# Designing an antibody Fv against a UPF0033 domain-containing protein

The target is a UPF0033 domain-containing protein from unclassified Desulfobacteraceae.

Target sequence: MKRLEDAEKKSDRVLDLRGWSCPWCILKAKSLLLRMSKGQILEVLSTDPEAQINFPLILKKSKDRVIKVEQHKEYFHLFLLRG

Starting Fv, numbered sequentially along each chain: VH: EVQLVQSGAEVKKPGASVKVSCKASGYTFTLYAIYWVRQAPGQGLEWIGEIQTRSGRTNFNEKFKSRATLTVDTSTSTAYLELSSLRSEDTAVYYCARPGLEFYWGQGTLVTVSS VL: DIQMTQSPSSLSASVGDRVTITCKASQNINDYLAWFQQKPGKAPKGLIYSADTLQSGVPSRFSGSGSGTDFTLTISSLQPEDFATYYCQQYESYPLTFGQGTKVEIK

Co-folded model of the target and the binder:
């Protein structure tokens, strides 16, 4: 039986990068993405406002990509698709 | 092509300051941090600190925090390391680098501190 | 601070030998580890990130492995151009730290 609270599963893995700056945040995210299956989604928590700009642009040279950004008051979530 | 070109060698007396420049080209400067590393003669690599080029935020090795200043000039795509209160043990080659999925390094700047 | 300890400090090997260099972290760093090569008189060059992912243009004779605290760089068949000092660097937490280096000398 599937879990009711996740009838709509947002992500397969979660990585908390709050307090980290790029590009180390991107390198850490890439490390986990490399361990994930294609099509899986990594959710990254970030407090670096530059991450929303940097992640799409730096990942552009790979098959991984940002598919969603959710803004919250004090941090945001980046959703990365393993390509 | 990505390049980091550093300023030339410096000779300084103890107590002075030095400012090393690192001019970047071949990529969007504000997408990447610049970090600084030094290497004393015959020794290993020692991380000094880094600067986020868009925001100016820094992280330092505590050893250098009181004497090191990192700055950028985004209009010229240039990062700077200033190290004050120099001592003979600060004699080293100083490198800038741009971390990322590929690392790029400047050619190094020899700073010699002698009386 | 996370201390990175490399062994051996130096080694001598012949062309064609398999060379193994280890790097130990003082605490868990997951796979947030990079390897660098530095030839005499030159700036360092990136080899590997994420413990085992080769950077672009790095020959396939280089490989990395490990996670947690124990990491290995392997050169499967040493070439004359591989004479260098090798450094590991962790990026699990600030401050960023390097191992002390391993010097590879070719006989």
């Amino acid at each position: 039986m599937k879990r009711l609270e996740d009838a709509e599963k947002k992500s397969d893995r979660v990585l908390d990068l709050r307090g980290w700056s790029c590009p180390w945040c991107i390198l850490k995210a890439k490390s986990l993405l490399l361990r994930m299956s294609k099509g899986q989604i990594l959710e990254v928590l970030s407090t670096d406002p530059e991450a929303q700009i940097n992640f799409p642009l730096i990942l552009k040279k790979s098959k991984d990509r940002v598919i969603k950004v959710e803004q919250h008051k004090e941090y945001f979530h980046l959703f990365l698709l393993r390509g | 092509e990505v390049q980091l070109v550093q300023s030339g060698a410096e000779v300084k007396k103890p107590g002075a300051s030095v400012k090393v420049s690192c001019k970047a080209s071949g990529y969007t400067f504000t997408l990447y941090a610049i970090y600084w590393v030094r290497q004393a003669p015959g020794q290993g690599l020692e991380w000094i600190g880094e600067i986020q080029t868009r925001s100016g935020r820094t992280n330092f090795n505590e050893k250098f925090k009181s004497r090191a200043t990192l700055t950028v000039d985004t209009s010229t795509s240039t990062a700077y390391l200033e190290l004050s209160s120099l001592r003979s043990e600060d004699t080293a080659v100083y490198y800038c680098a741009r971390p990322g999925l590929e690392f790029y390094w400047g050619q190094g700047t020899l700073v010699t501190v002698s009386s | 601070d996370i201390q990175m300890t490399q062994s051996p400090s130096s080694l001598s090997a012949s062309v064609g030998d398999r060379v193994t260099i280890t790097c130990k972290a003082s605490q868990n760093i997951n796979d947030y580890l990079a390897w660098f090569q530095q030839k005499p008189g030159k700036a360092p060059k990136g080899l590997i990130y994420s413990a085992d992912t080769l950077q672009s243009g790095v020959p396939s004779r280089f490989s990395g492995s490990g996670s947690g605290t124990d990491f290995t760089l392997t050169i499967s068949s040493l070439q004359p151009e591989d004479f260098a000092t090798y450094y590991c660097q962790q990026y699990e937490s600030y401050p960023l730290t390097f191992g002390q280096g391993t010097k590879v000398e070719i006989k």

Every structure and binding outcome here is predicted from a modelled interface, and none is measured.

## Around target P23 and its helix

Does a mutant with heavy-chain P99L and light-chain Y32D gain or lose affinity against the starting design? It is predicted to lose affinity. P99 rests on target P23 and W24, and Y32 on target K28 and S31. The mutant yields no reliable bound structure, so contacts cannot explain the loss.

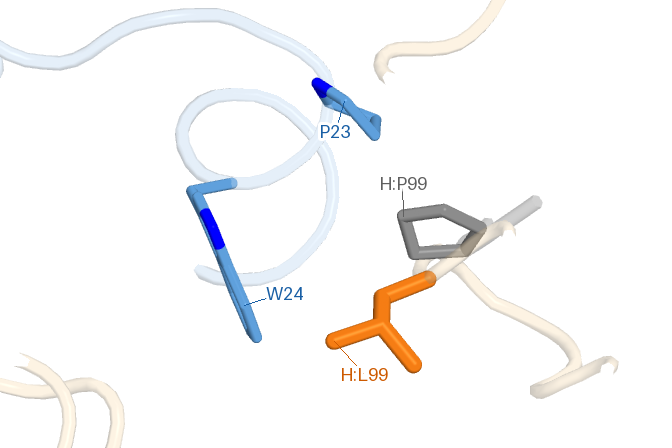
Heavy-chain P99L beside target P23 and W24, with the old side chain gray, the new one orange and target residues blue. In every panel, a dashed line is a polar contact in that particular model; only those that persist from model to model count as bonds in the text.

Which way does affinity move with heavy-chain R54Y and light-chain S93L? In the prediction, it stays about put. R54 forms a salt bridge with target E50 and a hydrogen bond to target N54. Tyrosine gives up both, but still packs against E50 and bonds to target D48, perhaps an even trade. Light-chain 93 only grazes the target either way. The starting sequence remains the working design.

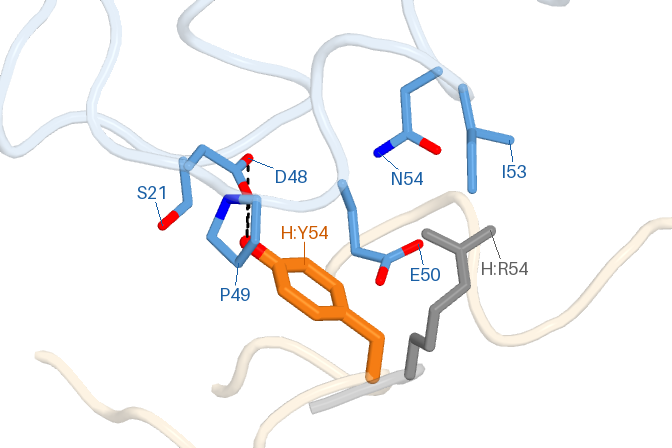
Heavy-chain R54Y with target D48, E50 and N54.

How do heavy-chain Y32R and light-chain S50N change affinity? They probably leave it about unchanged. Arginine exchanges the tyrosine's packing on target P23 and I58 for a hydrogen bond to target N54. Asparagine bonds to the backbone of target L27, where serine bonded to target S31 and R35. Gains and losses may cancel, and neither substitution is kept.

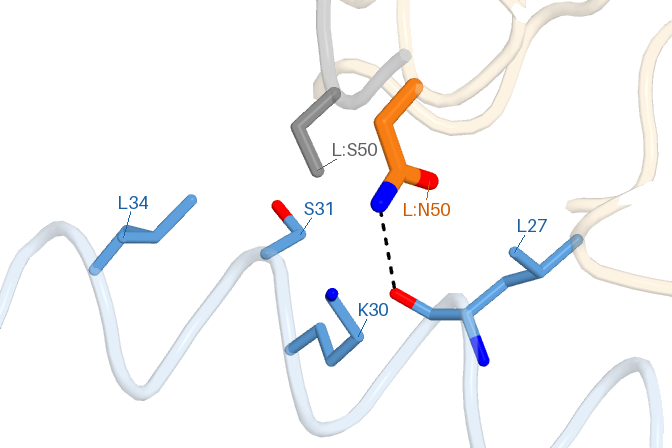
Light-chain S50N with target L27, K30, S31 and L34.

Is a mutant with heavy-chain Y32V and light-chain Y49H better, worse or the same? Better, by prediction. Both new side chains touch less: valine keeps target P23 but loses I58, and histidine keeps target L27 but loses K30. Nearby, however, heavy-chain A33 gains a backbone-to-backbone hydrogen bond with target C22, and heavy-chain L31 shifts onto target I53. Less bulk may let the loop settle closer. This mutant becomes the working design.

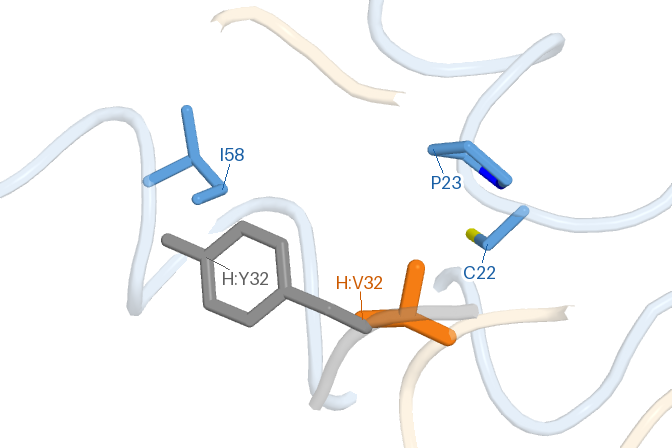
Heavy-chain Y32V with target C22, P23 and I58.

## The heavy-chain loops

Is the binder any weaker or stronger after heavy-chain R54M and L101I? It is expected to bind worse than the working design. Methionine stays against target E50 but has no charge to sustain the salt bridge. Isoleucine keeps target L27 while trading I58 for K30. Either the lost charge pair or the altered hydrophobic fit could be responsible.

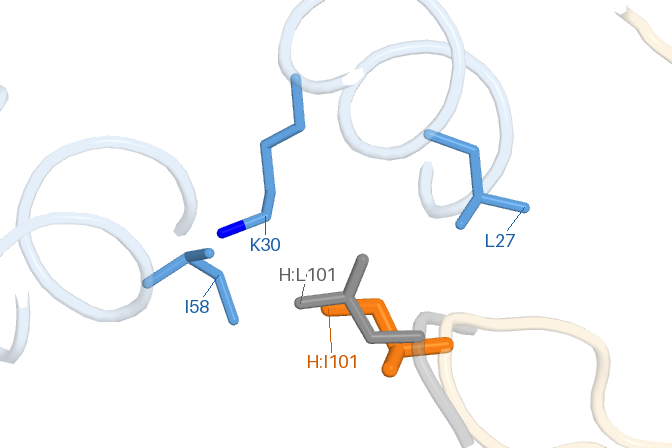
Heavy-chain L101I with target L27, K30 and I58.

Suppose we introduce heavy-chain Y35D and light-chain S93W: what happens to binding? Predicted binding falls sharply. Y35 lies against target W24, which the short aspartate hardly reaches, while position 93 still only brushes target W20. The likelier cause is putting a charge where an aromatic ring helped enclose W24, though the added tryptophan may contribute.

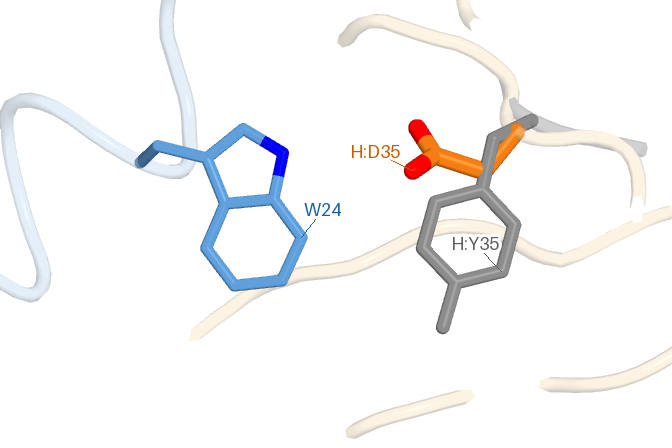
Heavy-chain Y35D beside target W24.

Do heavy-chain L31A and light-chain S93K gain or lose affinity? Neither; computed affinity is roughly conserved. Alanine gives up leucine's packing on target I53 and its backbone hydrogen bond to target N54, and lysine adds no firm contact. The leucine's contacts seem dispensable here, but the working design stays as it is.

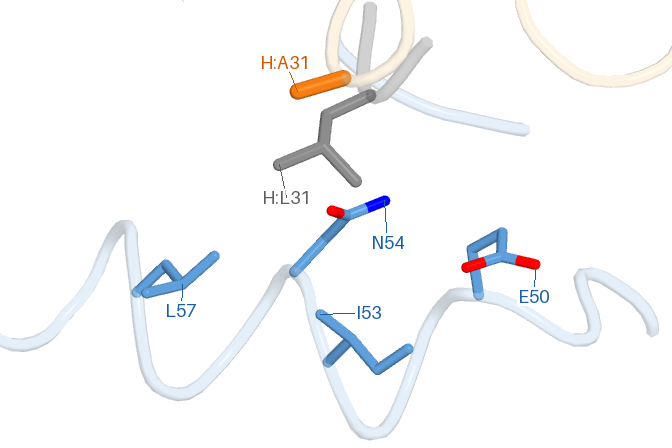
Heavy-chain L31A with target E50, I53, N54 and L57.

In which direction do heavy-chain A33P and light-chain D31S move affinity? Steeply downward, in the model, with no trustworthy pose to inspect. A33 bonds to the backbone of target C22, and proline both lacks an amide hydrogen and constrains the loop. D31 bonds to target S31 and pairs with target R35, whose charge serine cannot match. Both are plausible costs.

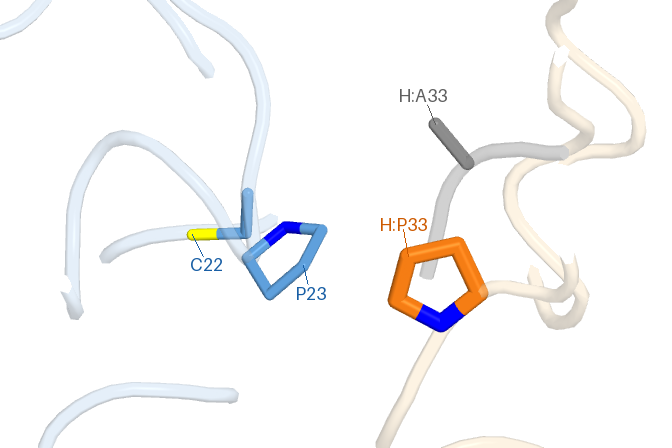
Heavy-chain A33P with target C22 and P23.

What do heavy-chain Q52L and light-chain Y32D do to affinity? They probably lower it a great deal. Glutamine hydrogen-bonds to target S21 and the backbone of C22, whereas leucine can only lie against S21. The aspartate gains a salt bridge with target K28, apparently too little to make up for the lost hydrogen bonds, the lost ring, or both.

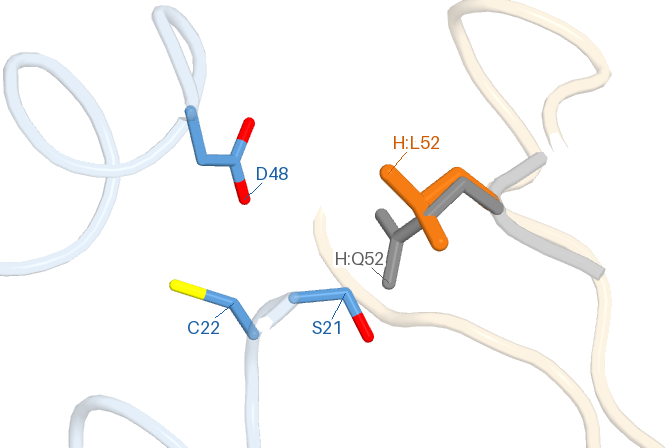
Heavy-chain Q52L with target S21, C22 and D48.

## Aromatic positions on both chains

With light-chain Y32D and H49Y, is binding better, worse or the same? The prediction is worse. Aspartate again pairs with target K28, and the restored tyrosine touches target L27 just as histidine does, so the contacts do not explain the drop. All three mutants carrying light-chain Y32D have lost ground, which suggests that the ring suits K28 better, although the substitution is never tested alone.

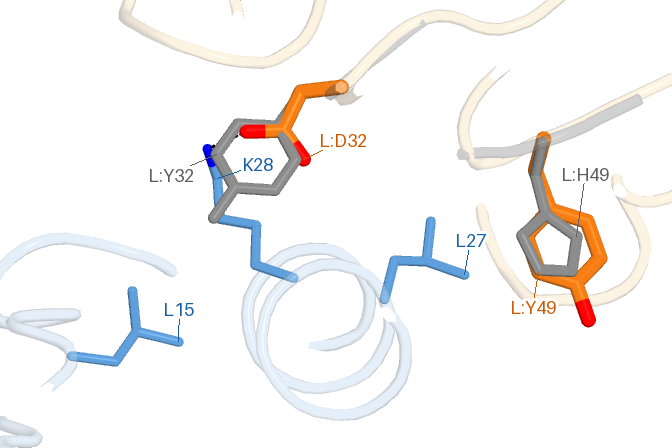
Light-chain Y32D and H49Y with target L27 and K28.

Do heavy-chain V32F and light-chain S93Y make a weaker or a stronger binder? A weaker one, as modelled. Phenylalanine reaches target I58 as well as P23, much like the original tyrosine, but the backbone bond between heavy-chain A33 and target C22 disappears. Position 93 remains peripheral. This fits the idea that a ring at heavy-chain 32 holds the loop away from the target.

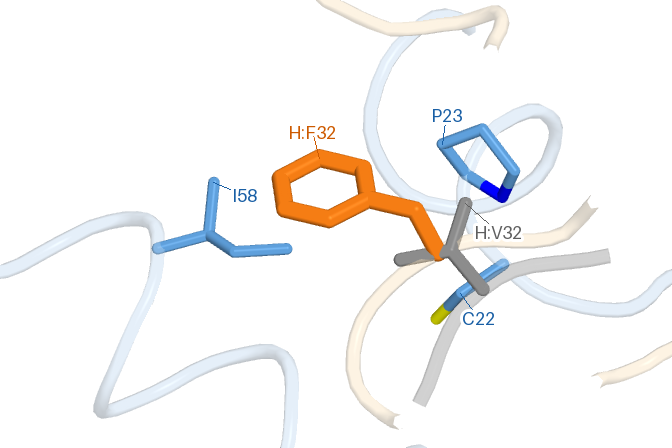
Heavy-chain V32F with target C22, P23 and I58.

If we introduce heavy-chain A33L and light-chain Y91V, what becomes of binding? It is predicted to decrease. Leucine keeps the backbone bond and adds packing from target S21 through W24. Valine, however, packs only against W24, where tyrosine also covers target L27 and K28. That lost coverage may outweigh the gain, or the leucine may itself be crowded.

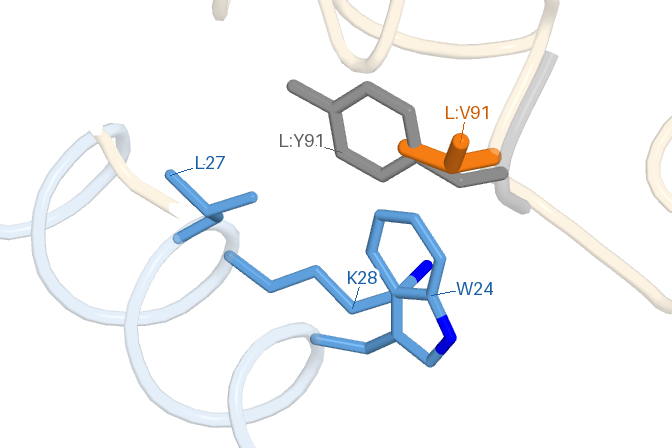
Light-chain Y91V with target W24, L27 and K28.

Is affinity gained or lost with light-chain Y91F and Y94S? Much of it is predicted to be lost, and no dependable complex emerges. Phenylalanine removes only the hydroxyl from the ring spanning target W24, L27 and K28, while serine removes the whole ring lying on target W20. The second change is chemically larger, but their effects cannot be separated.

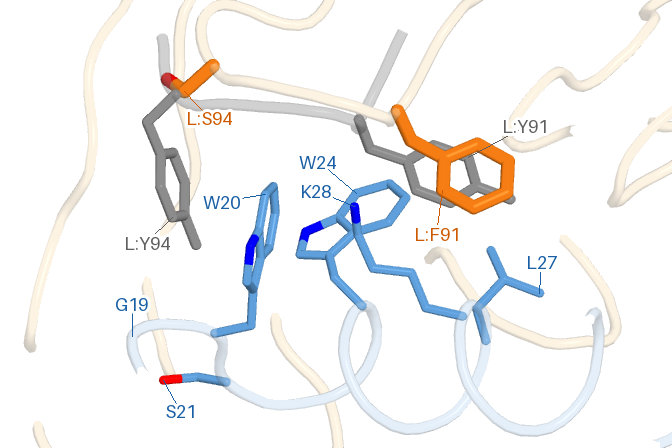
Light-chain Y91F and Y94S with target W20, W24, L27 and K28.

Where does affinity go with heavy-chain G100D and light-chain Y91H? Far downward, by computation, again without a credible pose. Glycine sits just off target P23 and L27, a nonpolar spot likely to resist an aspartate. Histidine offers target W24 and L27 a smaller, more polar ring. Every replacement of Y91 has come with a loss, always alongside another substitution.

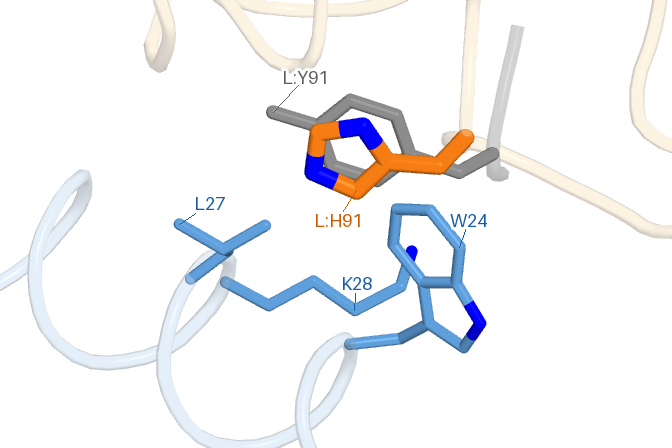
Light-chain Y91H with target W24, L27 and K28.

## The heavy chain along target G19–P23 and P49–N54

How is affinity affected by heavy-chain S55R and R57K? They probably raise it. Serine makes no lasting contact, whereas arginine lies on target P49 and joins heavy-chain R54 in pairing with target E50. At 57, lysine hydrogen-bonds to the backbone of target G19, which arginine only skims in the working design. Both add contacts that plausibly help, and both enter the working design.

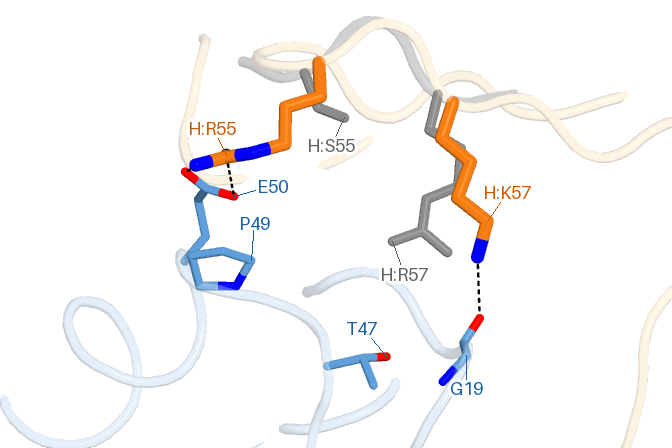
Heavy-chain S55R and R57K with target G19, T47, P49 and E50.

Is the mutant with heavy-chain V32I and A33V better, worse or the same? It is predicted to be better. Position 32 still rests on target P23, and 33 still bonds to the backbone of target C22, so no new contact explains the gain. Slightly larger branched side chains may fill the space more snugly or steady the loop. Both are carried forward.

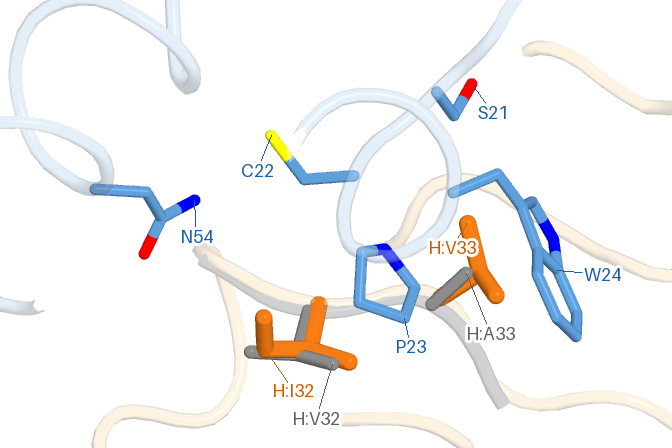
Heavy-chain V32I and A33V with target S21, C22, P23 and W24.

Does the binder come out weaker or stronger after heavy-chain I32K and light-chain L96D? Far weaker, in the prediction, and with no reliable pose. I32 covers target P23, and L96 touches target W20 and W24, so both substitutions bring charges to nonpolar surfaces. Arginine at heavy-chain 32 was tolerated in an earlier background, which casts more suspicion on the aspartate.

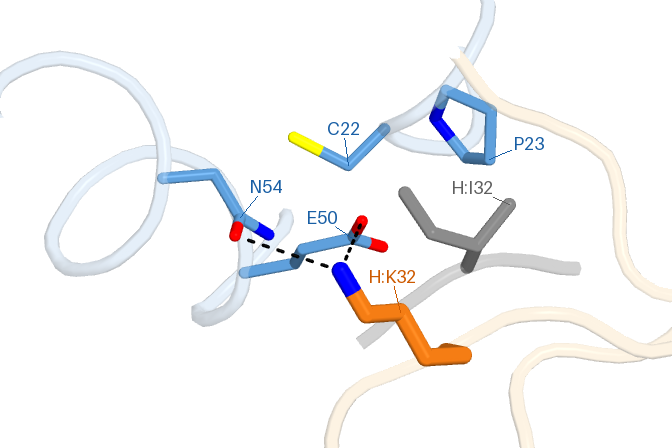
Heavy-chain I32K with target C22, P23, E50 and N54.

Suppose we make heavy-chain L31F and I32V: how does binding respond? Modelled binding decreases. Phenylalanine keeps target I53 and the backbone bond to N54, but shifts its other packing from target E50 to N54. Valine touches target C22 and P23. The contacts give no clear reason; the ring may fit poorly, or valine may undo part of the previous gain. The working design stands.

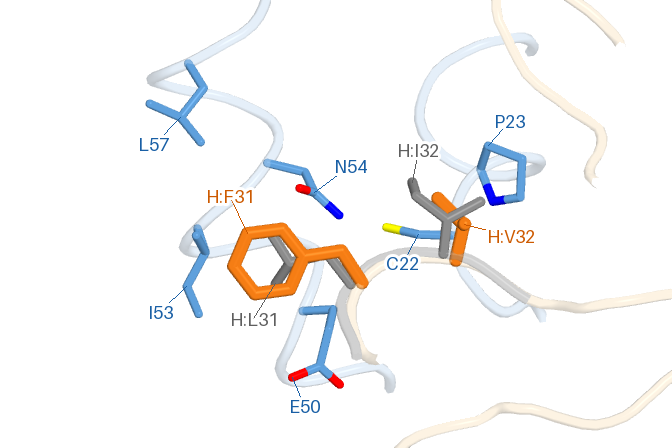
Heavy-chain L31F and I32V with target C22, P23, E50, I53 and N54.

## What the target wants

The best design carries heavy-chain Y32I, A33V, S55R and R57K with light-chain Y49H. It is predicted to bind far better than the start, with a confidently modelled interface.

Its sequence: VH: EVQLVQSGAEVKKPGASVKVSCKASGYTFTLIVIYWVRQAPGQGLEWIGEIQTRRGKTNFNEKFKSRATLTVDTSTSTAYLELSSLRSEDTAVYYCARPGLEFYWGQGTLVTVSS VL: DIQMTQSPSSLSASVGDRVTITCKASQNINDYLAWFQQKPGKAPKGLIHSADTLQSGVPSRFSGSGSGTDFTLTISSLQPEDFATYYCQQYESYPLTFGQGTKVEIK

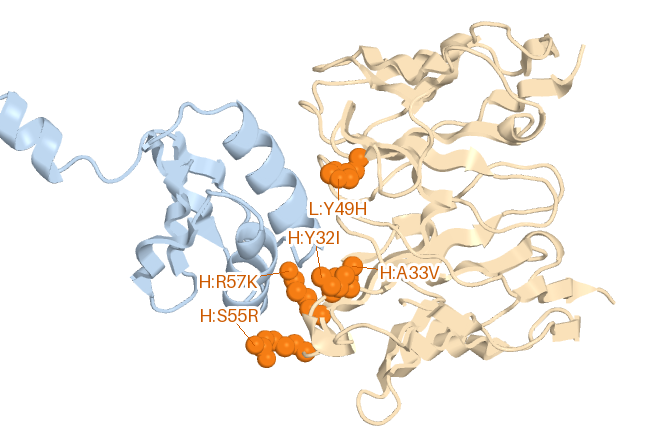
The final complex, with the target pale blue, the binder pale orange and side chains that differ from the start as orange spheres.

The predictions favor an aromatic and hydrophobic enclosure for target W24, built from heavy-chain Y35, P99 and F103 and light-chain Y91 and L96. Beside it, they favor keeping light-chain Y94 on target W20, light-chain Y32 on target K28, and heavy-chain L101 and light-chain H49 on target L27.

At target C22 and P23, they favor branched aliphatic side chains at heavy-chain 32 and 33, with the backbone hydrogen bond intact and a polar Q52 nearby. Around the edge, they favor complementary polar groups: heavy-chain R54 and R55 for target E50, heavy-chain K57 for the backbone of target G19, and light-chain D31 and D52 for target R35.

They disfavor aspartate near target W24 or in place of light-chain Y32, proline at heavy-chain 33, a ring at heavy-chain 32, and the replacements tried for light-chain Y91. Enlarging light-chain 93 shows no benefit. Because substitutions come in pairs throughout, each single-position preference remains an inference.